Mutating a nanobody against a nuclear transport factor 2 family protein

The target is a nuclear transport factor 2 family protein from Halobacillus salinus.

Target sequence: MTHQNLNITAPSDCNNAPKKEFIKDALVAFATSDVNFLKTATKENVRWEIVGTDSLQSQSELIDHLTQHPMDINELTIDSIITHGKTGAAKGTYQTTEGDLYHFCHFYHFVSAGKNVIQEITSYVIHQ

Starting nanobody, numbered sequentially along the chain: EVQLVESGGGLVQAGGSLRLSCVASGIDVGIIAMAWYRQPPGNERDWVATILTKYINYADSVKGRFTVSRDNAKNTLYLQMNSLEPEDTATYYCWDSVNDIWGQGTLVTVSS

Here is the predicted structure of the unmutated complex.
């Protein structure tokens, strides 16, 4: 899998907001199963609640999930990213190579306001 | 301790090229998300390019002219800038996204 298969659209205000840029980078890393990024950007005891689907309680579980269920998407559209202190959220859509459209909202809790390491993610992902 | 040191800036005529370097210590540039930003005189800092393990992305204004790369053996991030324009004049910074650490910057001046 090449790292250049994904088309990304993002809000222009990410360009001068580094924490929003980090969230954009995280969305791409999840979409491409970028294990190296994820190991550096999450705590070992990170929690990932995928509402209605799964609850993952560690970095190793998160990585195993993405490895066993890789997203096969060719388009990531980010509608909005917001940040405040050690929290952030993003909403948008991604489209699979087979044409399925998913709407997402992800809430991120970071270990601190000054460091971009993820402690908790709550995700709402809805097939349209 | 994470430290990032940029170098390679200078004065160049429009149409010319420069290669910026960002030497890192305290991190492995090969596995962490790194980015280049620039701050034009009197303006806000703007994103230029990001490099992840599986993904590289560029701002529209530099696509086709700038290339980001890394040399893992030297723990160094590069920005090759071609076809430079006066609007590219800025202080260029590298950024460690995880630790939120910036280098001191290197000034690029593009004269017409």

All structures and binding outcomes here are computed predictions, and none has been measured experimentally.

Is predicted binding to the target worse or better with p.Ile31His in the binder's CDR1?

Result: Worse. Ile31 rests against target Asn36 and Thr40, whereas the histidine design has no reliable bound model. A polar ring may fit this helical surface poorly. The starting sequence remains the working design.

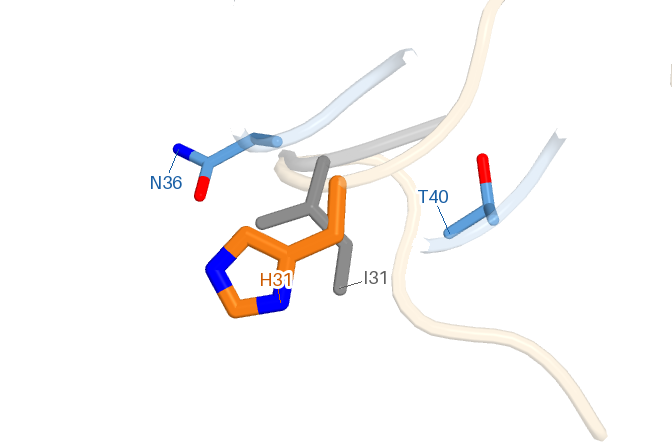
The p.Ile31His site beside target Asn36 and Thr40, with the old side chain gray, the new one orange and target residues blue. Here and below, any dashes link polar atoms that lie close in one sampled model; the discussion ignores those that don't recur across predictions.

Say we engineer p.Thr53Ser + p.Ser97Asp into the binder. Gain, loss, or no real change in predicted binding?

Result: A large loss. In CDR2, Thr53 hydrogen-bonds to target Asp34, and in CDR3 the Ser97 backbone bonds to target Asn116. The mutant cannot be placed confidently. Aspartate may be repelled by acidic target residues, but neither mutation is tested alone.

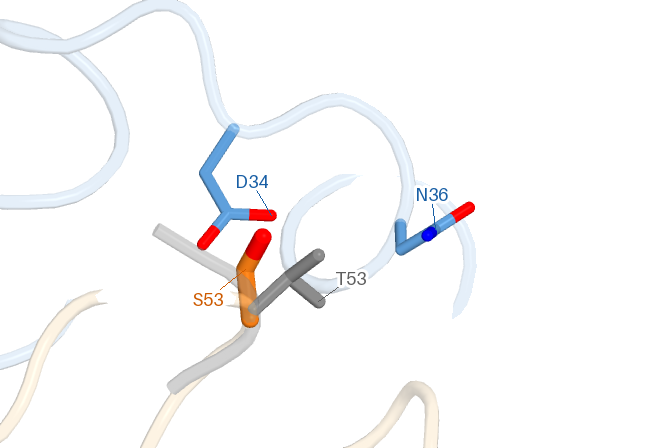
The p.Thr53Ser mutation overlaid on the earlier pose, with target Asp34 and Asn36.

What does p.Lys54Gln + p.Asp100Thr do to predicted target engagement?

Result: Probably stronger engagement, and both mutations enter the working design. In CDR2, Gln54 keeps the packing on target His3 but gives up lysine's hydrogen bonds to His3, Thr32, Ser33 and Asp34. In CDR3, where Asp100 only grazes the target, Thr100 packs on target Gly114 and Lys115 and bonds to the Gly114 backbone. That may outweigh the losses, which include hydrogen bonds from binder Trp47 and Thr50, though the credit belongs to the pair.

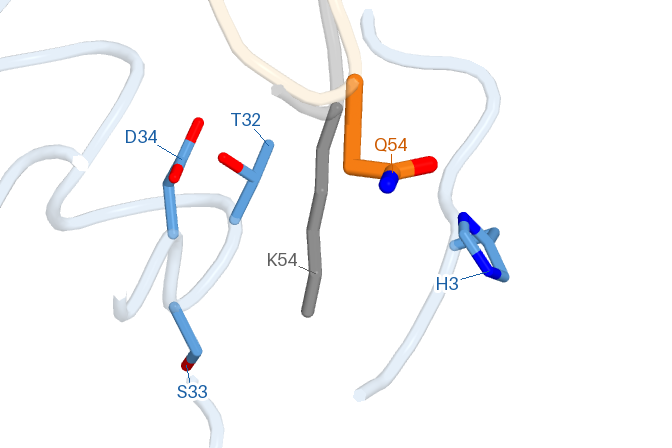
The p.Lys54Gln site with target His3, Thr32, Ser33 and Asp34.

How would p.Leu52Tyr change the modelled interaction?

Result: It would weaken it greatly. Leu52 in CDR2 lies against target Asp25, Val28 and Phe37. With tyrosine no convincing complex forms, perhaps because the ring is too bulky for this spot.

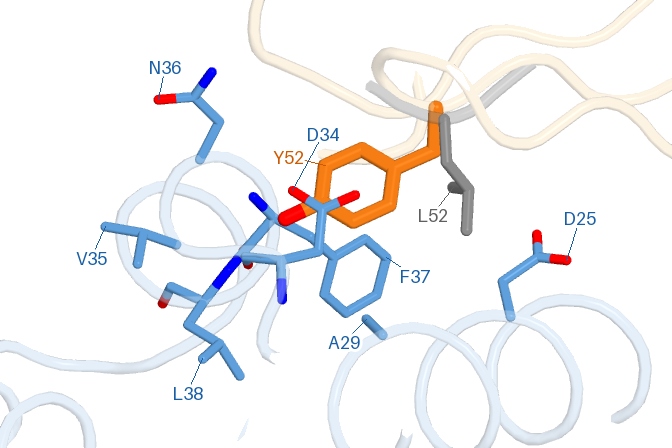
The p.Leu52Tyr mutation overlaid on the earlier pose, near target Asp25, Asp34 and Phe37.

Is predicted binding worse or better with p.Ile31Val + p.Thr100Leu?

Result: Much worse. Binder Ile31 packs on target Asn36 and Thr40, and binder Thr100 bonds to target Gly114. Valine is shorter and leucine has no hydroxyl, so either could disturb a contact, but there is no dependable model of the mutant and neither mutation is isolated.

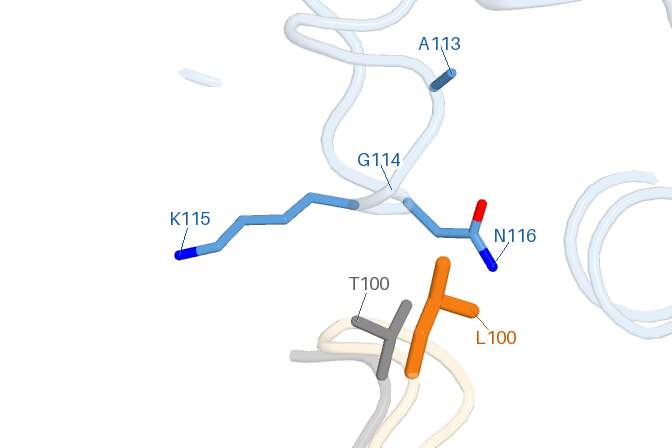
The p.Thr100Leu site with target Ala113 through Asn116.

Say we put p.Gly30Ala into CDR1. Gain, loss, or no real change in computed binding?

Result: A large loss. Gly30 only brushes target Asn36, so contacts do not explain why the alanine design finds no settled position. The loop may need a backbone shape that glycine adopts more easily.

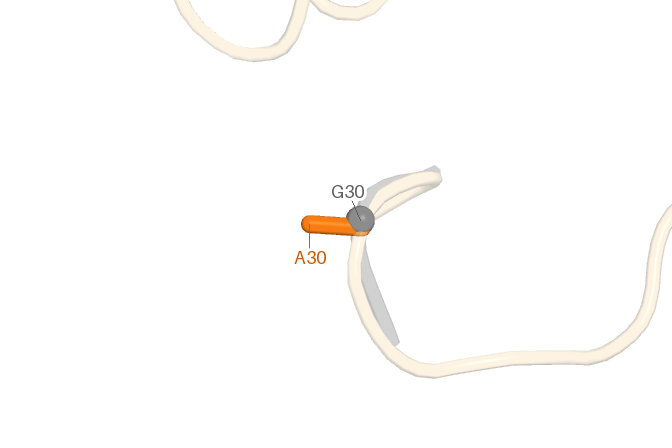
The p.Gly30Ala mutation overlaid on the earlier pose, with no target residue close enough to draw.

What is the predicted consequence of p.Asn57Glu for target engagement?

Result: Probably weaker engagement. Asn57 in CDR2 hardly reaches target Lys24, while Glu57 forms a salt bridge with it. Binder Thr50 regains its bond to target Glu21, but framework Glu44 loses its bond to target Asn16. A new charge pair does not guarantee a better interface.

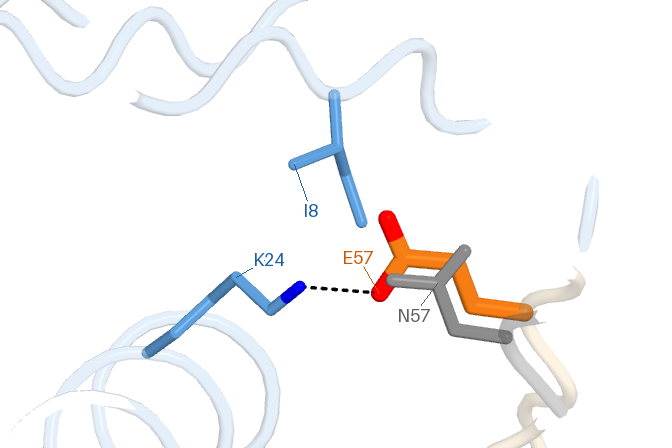
The p.Asn57Glu site with target Ile8 and Lys24.

How would p.Ile31Ser + p.Gln54Lys change the predicted interaction?

Result: It would weaken it sharply, leaving no trustworthy pose. Serine offers little to replace Ile31's packing on target Asn36 and Thr40, while Gln54, against target His3, reverts to the starting lysine. Lost packing is a plausible cause, but the two effects cannot be separated.

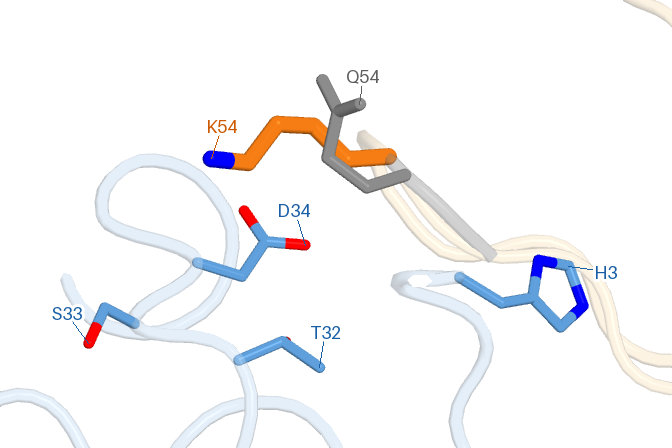
The p.Gln54Lys site with target His3, Thr32, Ser33 and Asp34.

Is modelled binding worse or better with p.Leu52Asn?

Result: Much worse, with the binder's placement uncertain. Asparagine is near leucine in size but polar, which suggests that nonpolar contact with target Val28 and Phe37 matters in this design.

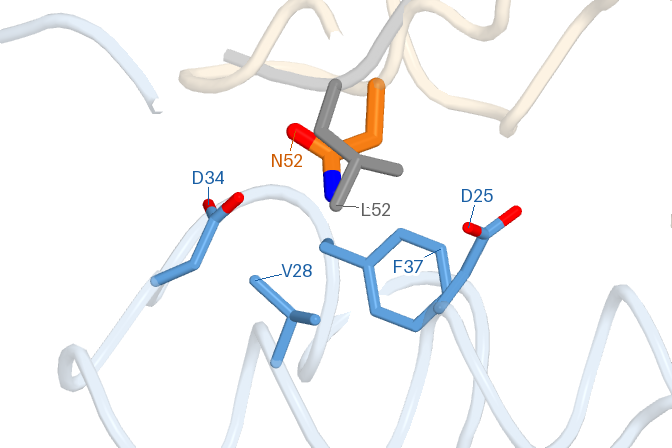
The p.Leu52Asn site with target Asp25, Val28, Asp34 and Phe37.

Say we introduce p.Ser97Ile. Gain, loss, or no real change in predicted binding?

Result: Gain, and it joins the working design. Ile97 keeps serine's backbone bond to target Asn116 and adds packing on target Phe22, probably filling space that serine leaves open. Binder Ile32 takes over from Ile31 against target Thr40, and binder Thr50 bonds to target Glu21 again.

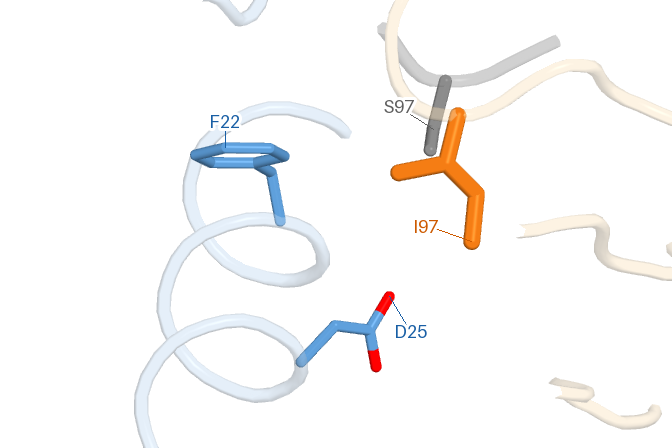
The p.Ser97Ile site with target Phe22 and Asp25.

What should we expect of p.Ile31Leu for target engagement?

Result: Much weaker predicted engagement. Ile31 now leans on target Asn36, and the leucine design yields no credible complex. The two side chains have the same size and similar hydrophobicity, so where they branch may matter, either for packing or for loop shape.

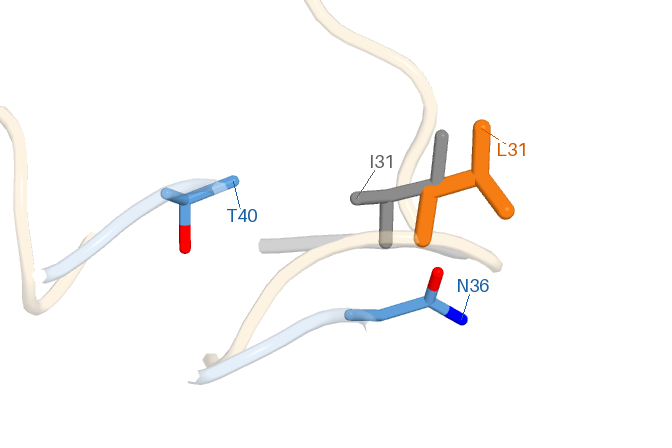
The p.Ile31Leu site with target Asn36 and Thr40.

How would p.Ile97Lys change the computed interaction?

Result: It would strengthen it, and the working design takes Lys97. Lysine keeps the backbone bond to target Asn116 and trades packing on Phe22 for salt bridges with Glu21 and Asp25. These acids sit one helical turn apart, which likely suits a long, positive side chain. Binder Val98 now covers target Phe22 and binder Ile31 returns to target Thr40, while binder Leu52 shifts from target Val28 and Phe37 to Asp25.

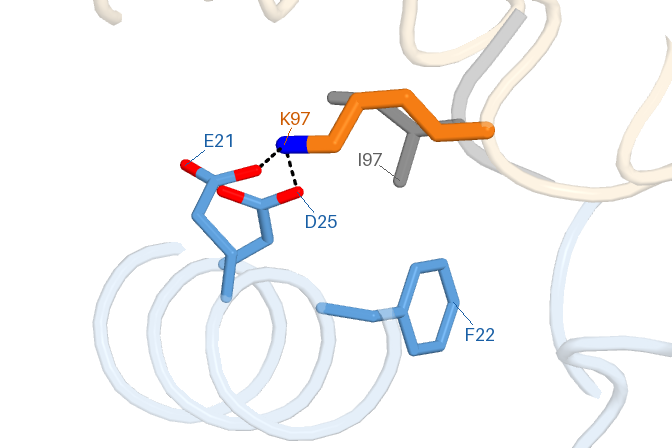
The p.Ile97Lys site with target Glu21, Phe22 and Asp25.

Is predicted binding worse or better with p.Leu52Val?

Result: Worse. Valine keeps the contact with target Asp25 and adds Phe37, but its neighbors rearrange. Despite some new hydrogen bonds, binder Tyr55 leaves target Ile8 and binder Val98 leaves target Phe22. That lost packing may be the price of a shorter side chain.

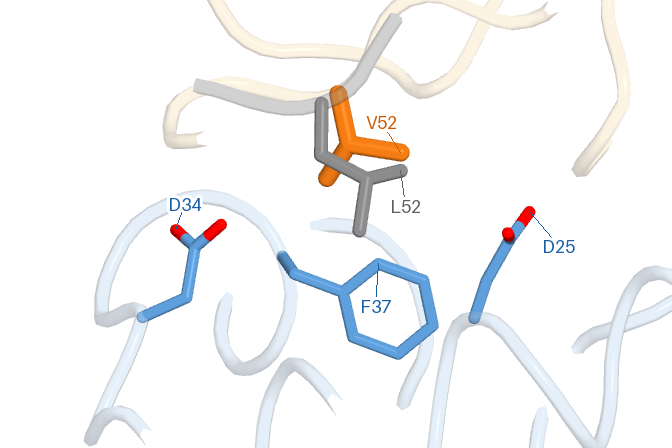
The p.Leu52Val site with target Asp25, Asp34 and Phe37.

Say we make p.Tyr55Phe in CDR2. Gain, loss, or no real change in modelled binding?

Result: Loss. Both rings sit on target Ile8 and Val28, so local contacts do not explain the hydroxyl's value. Binder Leu52 gains target Val28, but binder Val98 loses target Phe22, which may contribute.

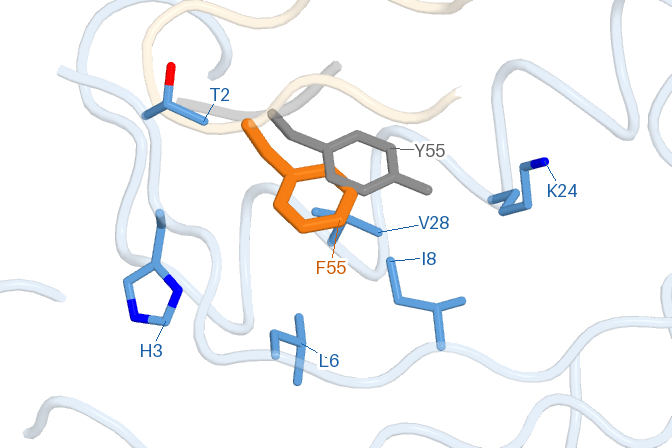
The p.Tyr55Phe site near target His3, Leu6, Ile8 and Val28.

What does p.Tyr55Arg mean for predicted target engagement?

Result: Probably far weaker engagement. Arginine still touches target Ile8 and bonds to the backbones of His3 and Leu6, and framework Tyr37 and Trp47 gain bonds to target Glu21. These apparently cannot replace the ring's packing on target Val28 and that of binder Val98 on target Phe22.

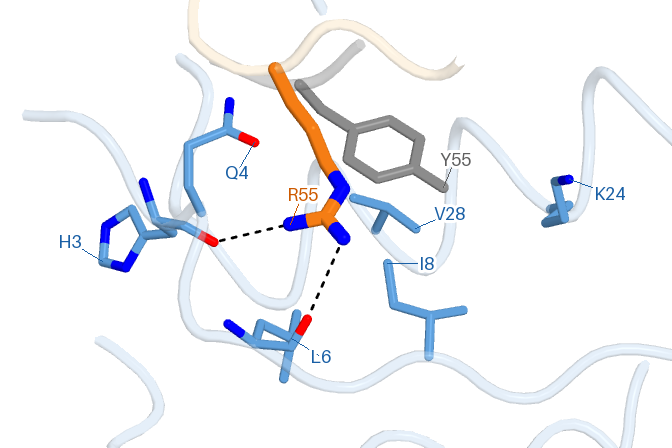
The p.Tyr55Arg site near target His3, Leu6, Ile8 and Val28.

How would p.Thr50Val change the predicted interaction?

Result: It would weaken it. Thr50 in CDR2 hydrogen-bonds to target Glu21, while valine, with a methyl in place of the hydroxyl, merely skims target Asp25. The missing bond is a likely cause, though binder Val98 also slips off target Phe22.

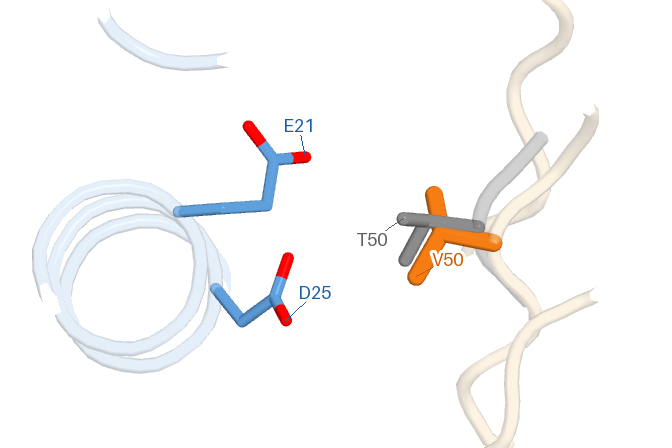
The p.Thr50Val site with target Glu21 and Asp25.

Is computed binding worse or better with p.Val98Gln?

Result: Much worse. Val98 in CDR3 nestles against target Phe22 and Ala41 and pairs backbone to backbone with Asn116. Glutamine gives no reliable bound arrangement, probably being too long and polar for this nonpolar patch.

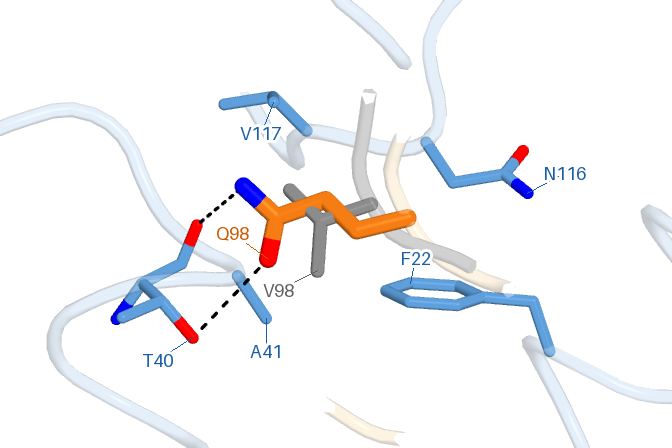
The p.Val98Gln site near target Phe22, Ala41 and Asn116.

Say we engineer in p.Lys97Tyr. Gain, loss, or no real change in predicted binding?

Result: A large loss, and the pose becomes uncertain. Tyrosine cannot form lysine's salt bridges with target Glu21 and Asp25. Since uncharged serine and isoleucine are both accommodated here, the ring's bulk probably hurts too.

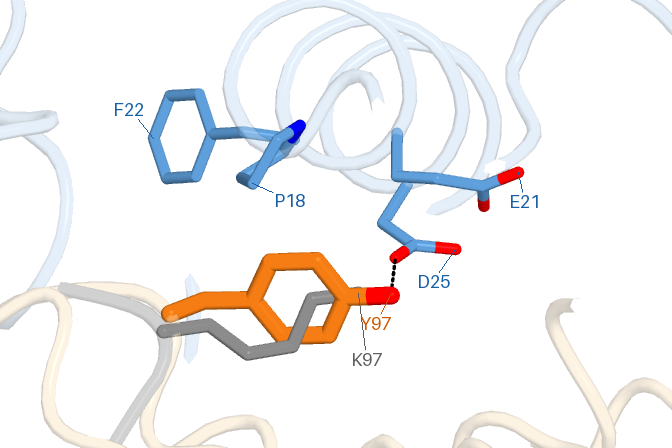
The p.Lys97Tyr site with target Pro18, Glu21, Phe22 and Asp25.

What is the predicted consequence of p.Leu52Glu + p.Asn99Gly for target engagement?

Result: Probably far weaker engagement, with no well-defined complex. Glutamate would put a negative charge where Leu52 meets target Asp25. Asn99 scarcely contacts target Lys115, but glycine could loosen CDR3. Either or both may be responsible.

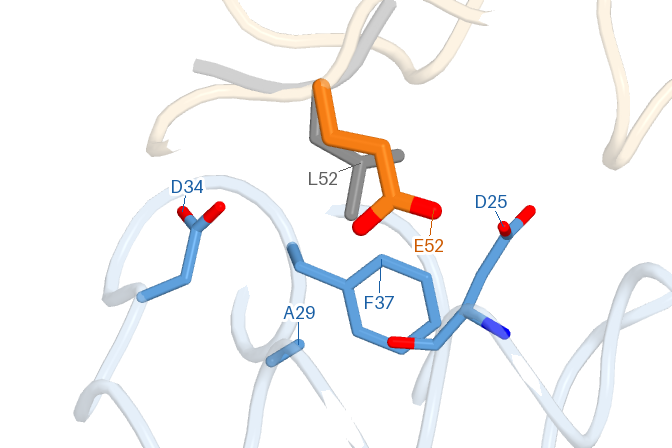
The p.Leu52Glu mutation overlaid on the earlier pose, with target Asp25, Ala29, Asp34 and Phe37.

The best design overall carries p.Lys54Gln + p.Ser97Lys + p.Asp100Thr relative to the start. Its predicted binding is far better than the starting nanobody's, and its interface is modelled with moderate confidence.

Final sequence: EVQLVESGGGLVQAGGSLRLSCVASGIDVGIIAMAWYRQPPGNERDWVATILTQYINYADSVKGRFTVSRDNAKNTLYLQMNSLEPEDTATYYCWDKVNTIWGQGTLVTVSS

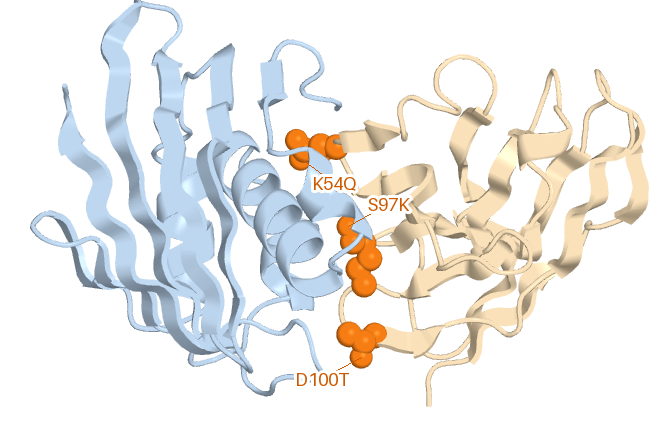
The whole final complex, with the target pale blue, the binder pale orange and side chains that differ from the start as orange spheres.

What does this target want from a binder? In CDR3, the predictions favor lysine at 97 to pair with target Glu21 and Asp25, and a compact nonpolar valine at 98 against target Phe22 and Ala41, with both backbones bonded to target Asn116. In CDR2 they favor threonine's hydroxyl at 50 for target Glu21, leucine at 52, and tyrosine at 55 on target Ile8 and Val28. Binder Gln54 and Thr100 are favored as a pair, and CDR1 does best keeping Gly30 and Ile31. Binder Ala33 and Trp47 also pack on the target but are untested.

The predictions disfavor tyrosine at binder position 52 or 97, polar replacements at 52 or 98, and arginine at 55. Every design that adds an acidic residue fares worse, although only Glu57 is tried alone. Even conservative swaps at 30, 31, 50, 52 and 55 carry a predicted cost, and extra hydrogen bonds do not reliably make up for lost packing.